# Shaping a Nanobody Interface Against Tai4

The target is a T6SS amidase immunity protein of the Tai4 family, from Pluralibacter gergoviae.

Target sequence: MGAKIIHRYYIFMLMIVSLSAAAKVLPETSSFTQQQIFTHWVENRCIGKITADKALVSDANASAAAWLEVSSLPVEVFEKADAAIDKGLKEPLTGSTHYSYNVLKCTLIAQSRDIQHLYSQ

Starting nanobody, numbered sequentially: EVQLVESGGGLVQPGGSLRLSCAASGYISSIKVVGWYRQAPGKGREFVAAIRSSGITDYADSVKGRFTISRDNSKNTVYLQMNSLRAEDTAVYYCAAFLRGDALPGYWGQGTQVTVSS

This is the structural model for those sequences.
């Protein structure tokens, strides 16, 4: 094992650190896996259904549309997912009477078997 | 505003063909997806086919291999070529558009009747 091998690893490590410093911007939606893209669509679409704040409804739906833009899944899958979100929102989620936990519920719905099964079909 | 106008429906015998057109006007640069949907009497509206601005197409299982969606950007028109028509394809066919910022279709045409009958 020569000092030359260790020196080359130092050069690679420095170049890696430099590239990491350049990655301070938010990731692109297109950099996610297709399964992540679908899951994020479901979560954002669900957020748009649980609020009376018109600005948040609009932003949540626009955010879901941005995930759809980079999805390769058939449009029909998203329509089935929309119905599954409505079904999931009707299920009770017990907790504090002070909080409804609808944001948590959207996260759970997006990770649910019913939703993830639509992706894997 | 986006306006969608369907045309090309009519009466056809089983096994026949029809070509539906969806002409778009208004602020069409915002359209990301155009889809065809249909509604038979007493039934809910169902997905038929869609084409994305990228050119990606998808189809309902019931129409795969018989229907083809296509786009002519010079005419701002999306087509649905329907071959090997069956009685169960009888419905009002709707064109729908997904705009930038829409998670599901936000604009709908008036519908065009397709009747498959001997």
């Amino acid at each position: 094992m020569g000092a030359k091998i260790i020196h080359r690893y130092y050069i690679f490590m420095l170049m890696i650190v430099s590239l990491s410093a350049a990655a301070k911007v938010l990731p692109e939606t297109s950099s996610f896996t297709q399964q992540q893209i679908f899951t994020h669509w479901v979560e954002n679409r669900c957020i748009g259904k649980i609020t009376a704040d018109k600005a948040l409804v609009s932003d949540a739906n626009a955010s879901a549309a941005a995930w759809l833009e980079v999805s390769s899944l058939p449009v029909e899958v998203f329509e089935k997912a929309d119905a599954a979100i409505d079904k999931g929102l009707k299920e009770p989620l017990t907790g504090s009477t002070h909080y409804s936990y609808n944001v948590l519920k959207c996260t759970l719905i997006a990770q649910s078997r019913d939703i993830q099964h639509l992706y894997s079909q | 505003e986006v306006q969608l106008v369907e045309s090309g429906g009519g009466l056809v015998q089983p096994g026949g063909s029809l070509r539906l057109s969806c002409a778009a006007s208004g602020y069409i640069s915002s359209i990301k997806v155009v889809g065809w949907y249909r509604q038979a009497p007493g039934k809910g509206r169902e997905f038929v086919a869609a084409i994305r601005s990228s050119g990606i197409t998808d189809y309902a299982d019931s129409v795969k291999g018989r229907f083809t969606i296509s786009r002519d950007n010079s005419k701002n028109t999306v087509y649905l070529q329907m071959n090997s028509l069956r009685a169960e394809d009888t419905a009002v066919y709707y064109c729908a558009a997904f705009l930038r910022g829409d998670a599901l279709p936000g604009y709908w045409g008036q519908g065009t009747q397709v009747t498959v009958s001997s």

The structures and binding effects that follow, however plausible, are computed predictions rather than measurements.

## CDR1 and the middle of CDR3

The first mutant carries V33->I in CDR1, where valine only grazes target V75. Predicted recognition of the target is far better, and this variant becomes the current lead. I33 packs against target L68 and V75, and binder A103 gains contact with target A64. The extra carbon probably fills space beside a hydrophobic patch.

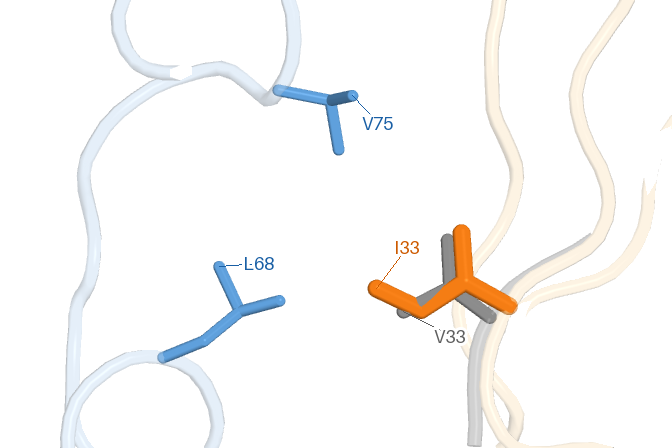
V33->I beside target L68 and V75, with the old side chain gray, the new one orange and target residues blue. The close-ups each come from a single predicted structure, whose polar contacts are dashed; the discussion ignores those that don't recur across predictions.

The next mutant pairs K32->R in CDR1 with G101->Y in CDR3. K32 brushes target E69, while G101 skims target N61, A62 and A65. Affinity is estimated to be higher than that of the current lead, and both substitutions are kept. R32 remains marginal, whereas Y101 rests against target A62. The ring may help by covering this small helical residue, but neither substitution is tested alone.

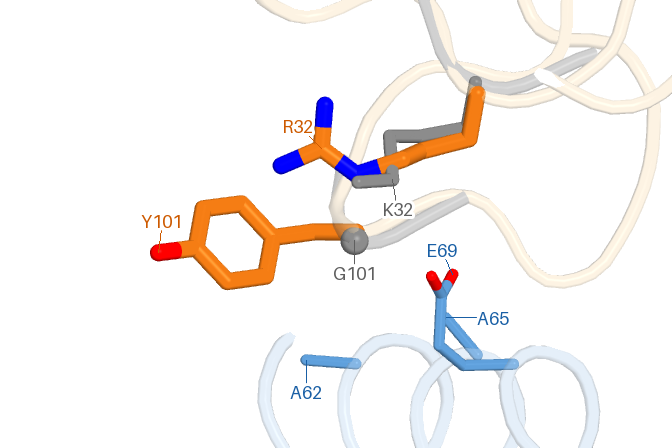
G101->Y and K32->R with target A62, A65 and E69.

R100->H replaces a CDR3 arginine that lightly touches target A65. This form is predicted to grip the target less tightly, so R100 stays. Histidine makes the same faint contact, leaving the decline unexplained.

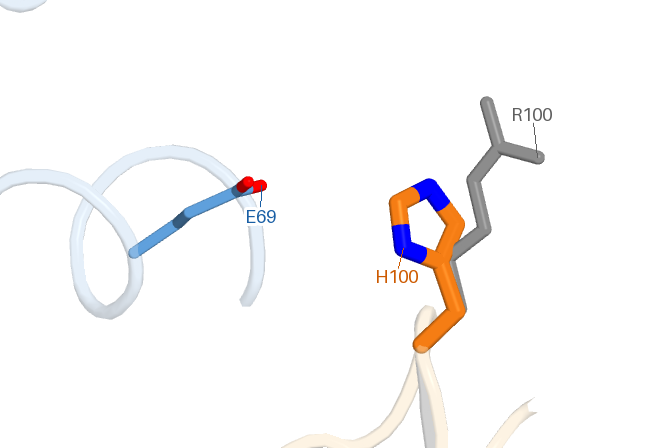
R100->H with target E69.

## CDR2 and the neighboring loops

R52->W changes a CDR2 arginine that hydrogen-bonds to the backbone of target L68, S71 and L73. In this variant, modelled recognition is far poorer than in the current lead. No reliable bound arrangement emerges. A rigid indole probably cannot replace arginine's fan of donors where the target helix gives way to a loop.

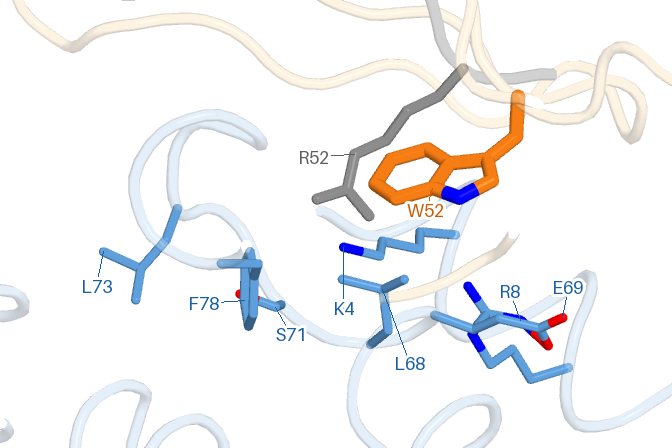
R52->W with target residues including L68, E69, S71 and L73.

R100->P returns to the arginine that grazes target A65. Affinity is estimated to fall far below that of the current lead. Proline makes no lasting target contact. Since so little contact is lost, its constrained backbone may be distorting CDR3.

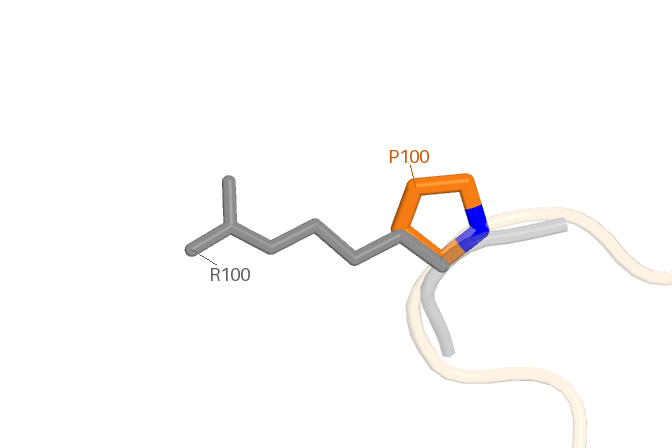
R100->P, with no target residue near enough to draw.

I33->L and D102->Y come together. I33 packs against target L68 and V75, while D102 in CDR3 brushes target A65 and L68. This form is expected to grip far less tightly than the current lead. Its placement on the target is uncertain. Altered branching at 33, a bulky ring at 102, or both could be responsible.

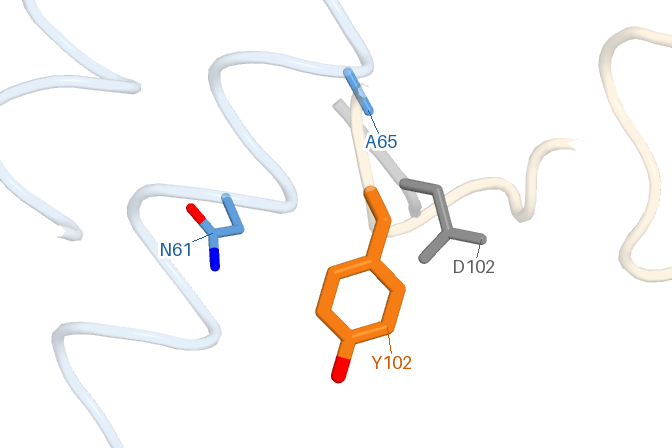
D102->Y with target N61 and A65.

L99->T alters a CDR3 residue with no persistent target contact. Predicted recognition is better, and the substitution joins the current lead. Threonine also stays off the target, but binder L104 gains packing against target F78. The benefit is presumably indirect, perhaps a change in how the loop sits.

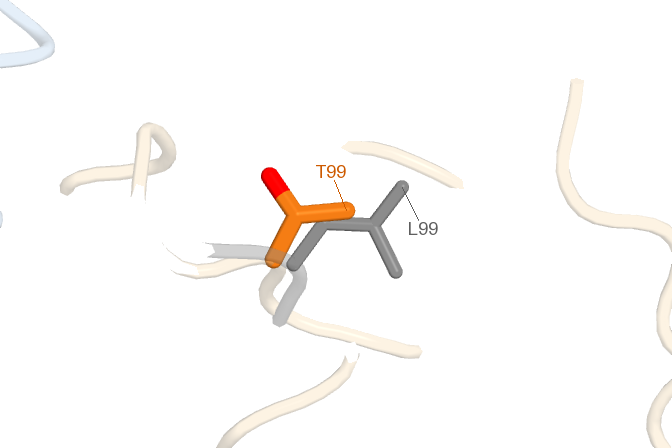
L99->T, with no target residue within drawing range.

D102->E lengthens an acidic side chain that lightly touches target N61, A65 and L68. Estimated affinity is lower than that of the current lead. Glutamate no longer meets target L68, and binder L104 loses its packing on target F78. With charge unchanged, side-chain geometry seems to matter.

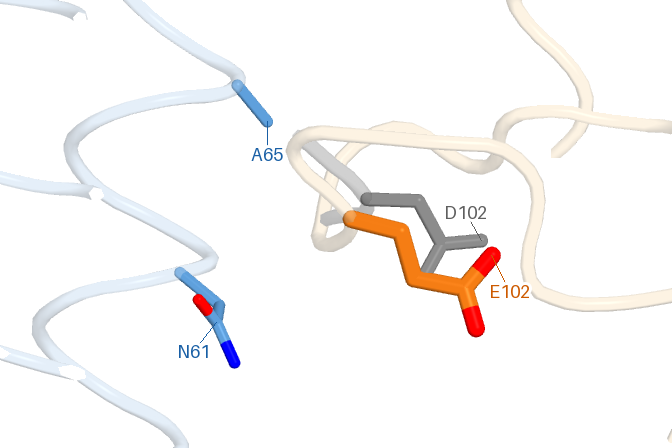
D102->E beside target N61 and A65.

Another mutant combines D58->L with D102->N. D58 in CDR2 packs against target P74 and V75 and hydrogen-bonds to the latter's backbone; D102 skims target N61, A65 and L68. The computed grip is far weaker than the current lead's, and no dependable binding mode appears. Leucine's side chain cannot make that hydrogen bond, a plausible cause, although N102 may contribute.

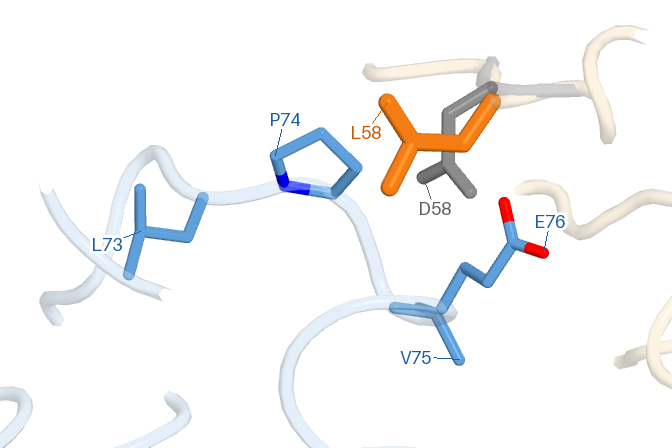
D58->L, overlaid on the earlier design's pose, with target L73, P74, V75 and E76.

R52->I revisits the arginine bonded to the backbone of target L68, S71 and L73. Recognition is predicted to be poorer than in the current lead. The nanobody sits differently, and I52 has no stable target contact. As with tryptophan, losing arginine's reach and hydrogen bonds is the likely cost.

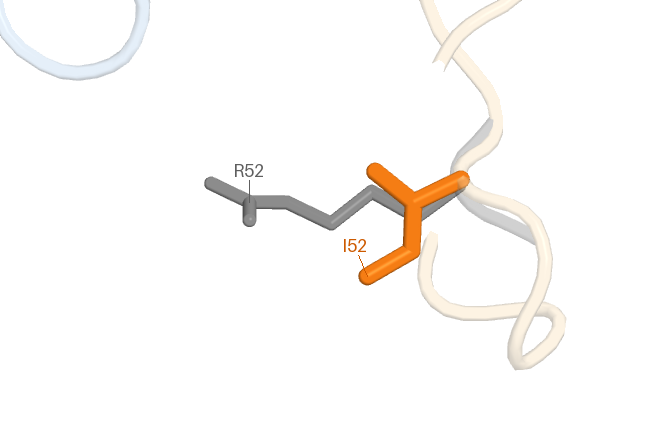
R52->I, with the old binder overlaid on the new pose and no target residue close enough to show.

## The later residues of CDR3

D102->S puts a small, neutral residue in place of the aspartate grazing target N61, A65 and L68. Affinity is estimated to be lower, so D102 stays. As with glutamate, the touch on target L68 disappears, along with binder L104's packing on target F78. Aspartate's particular combination of length and charge may support the loop's shape.

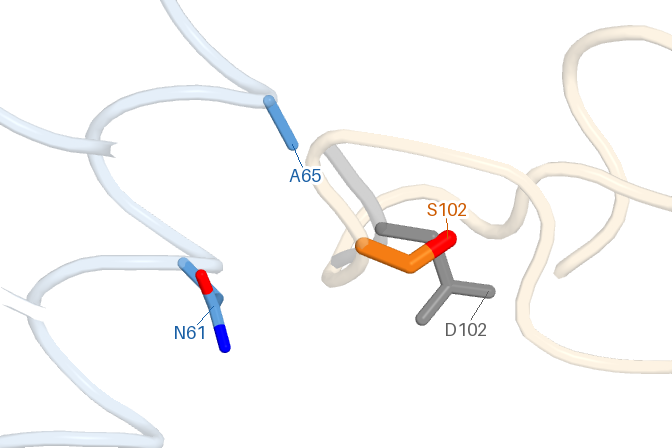
D102->S with target N61 and A65.

P105->L replaces a proline that just reaches target E79. This form is predicted to grip far less tightly than the current lead. L105 makes no steady contact. Binder A103 gains backbone hydrogen bonds to target W41 and N61, and its packing moves from the former to the latter. Meanwhile, binder F98 and Y101 lose their packing on target V75 and A62, respectively. Proline probably organizes CDR3 in a way the new bonds cannot make up for.

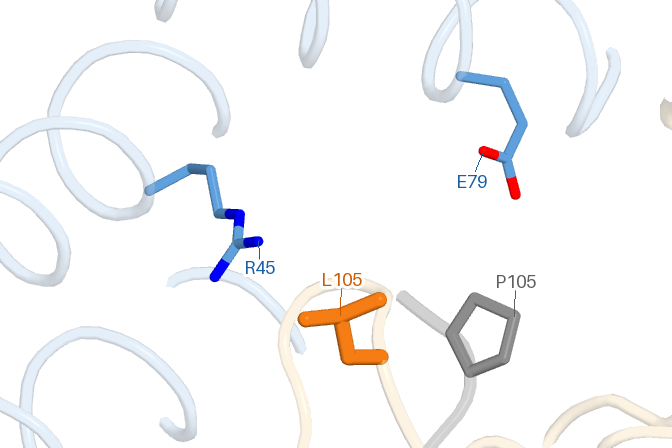
P105->L with target R45 and E79.

A103->I enlarges a residue nestled against target W41. Modelled recognition is far poorer than in the current lead. Isoleucine instead meets target R45, N61, A64 and A65, while binder Y101 loses target A62 and binder L104 loses target W41 and F78. The added bulk seems to gain local contacts by displacing its neighbors.

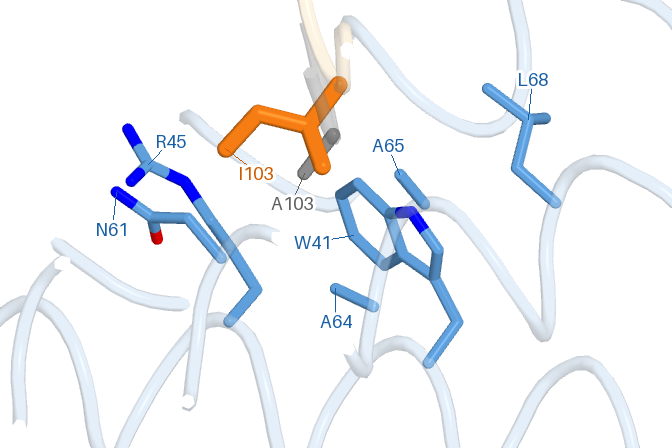
A103->I among target W41, R45, N61, A64, A65 and L68.

## Around the target helix bearing V75 and E79

Y59->L changes a CDR2 tyrosine that brushes target E76. Estimated affinity is close to that of the current lead, which is retained. Leucine has no consistent target contact, suggesting that the original touch contributes little.

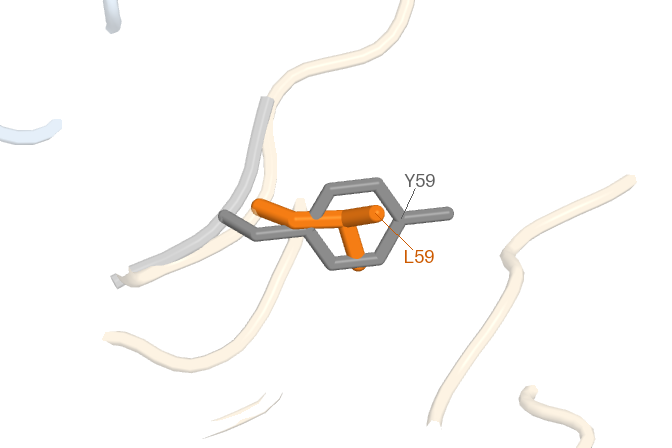
Y59->L, with no target residue near enough to show.

L104->G removes a CDR3 side chain packed against target W41, F78, E79 and D82. This form is predicted to grip about as tightly, and the current lead stands. Glycine makes no lasting contact, but binder D58 gains a hydrogen bond to the backbone of target E76, and binder A103 shifts from target W41 to N61. These adjustments may compensate, or leucine may contribute less than its contacts suggest.

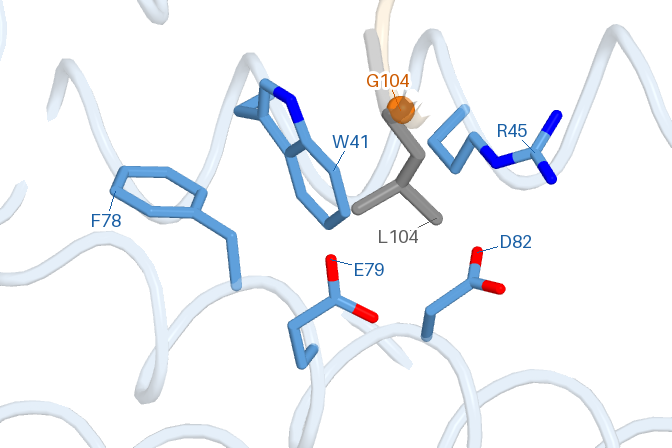
L104->G with target W41, R45, F78, E79 and D82.

A50->D replaces a CDR2 alanine resting on target V75. Predicted recognition is far poorer than in the current lead. The nanobody cannot be placed with confidence. Burying a charge against valine would cost hydration without supplying a polar partner, which probably explains the result.

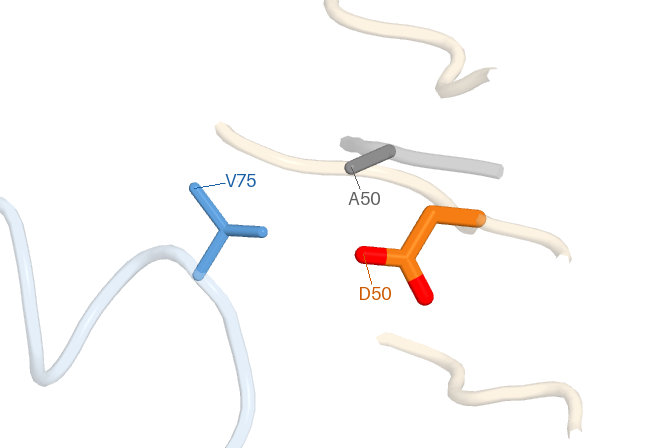
A50->D beside target V75.

## The interface as a whole

The best design carries K32->R, V33->I, L99->T and G101->Y. It is predicted to bind far better than the starting nanobody, with a confidently modelled interface.

Final sequence: EVQLVESGGGLVQPGGSLRLSCAASGYISSIRIVGWYRQAPGKGREFVAAIRSSGITDYADSVKGRFTISRDNSKNTVYLQMNSLRAEDTAVYYCAAFTRYDALPGYWGQGTQVTVSS

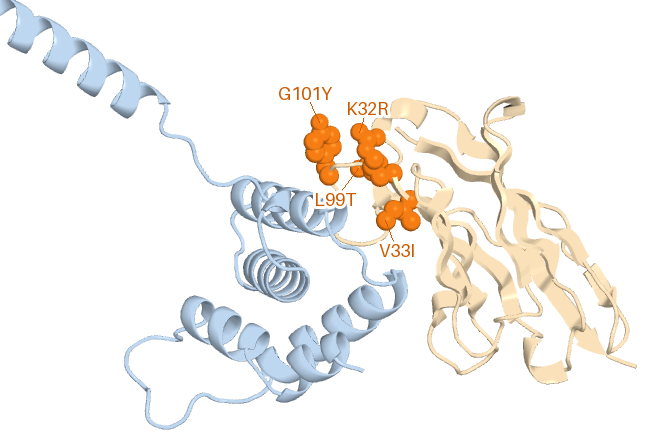
The final complex, with the target pale blue, the binder pale orange and side chains that differ from the start as orange spheres.

The predictions favor close hydrophobic packing around target L68 and V75, supplied by isoleucine at binder position 33, a small alanine at 50, and the rings of F47 and F98. Beside this patch, they favor polar side chains that bond to the target backbone: arginine at 52 and probably aspartate at 58. Binder Y37 adds a hydrogen bond to target E79, though it, F47 and F98 remain untested.

In CDR3, the predictions favor T99, R100, D102, a small A103 and P105, apparently as much for loop shape as for direct contact. Binder Y101, lying on target A62, is supported only together with R32, while positions 59 and 104 tolerate the smaller residues tried. The changes to avoid are negative charge at 50, hydrophobic replacements at 52, bulk at 103, and adding proline at 100 or removing it at 105.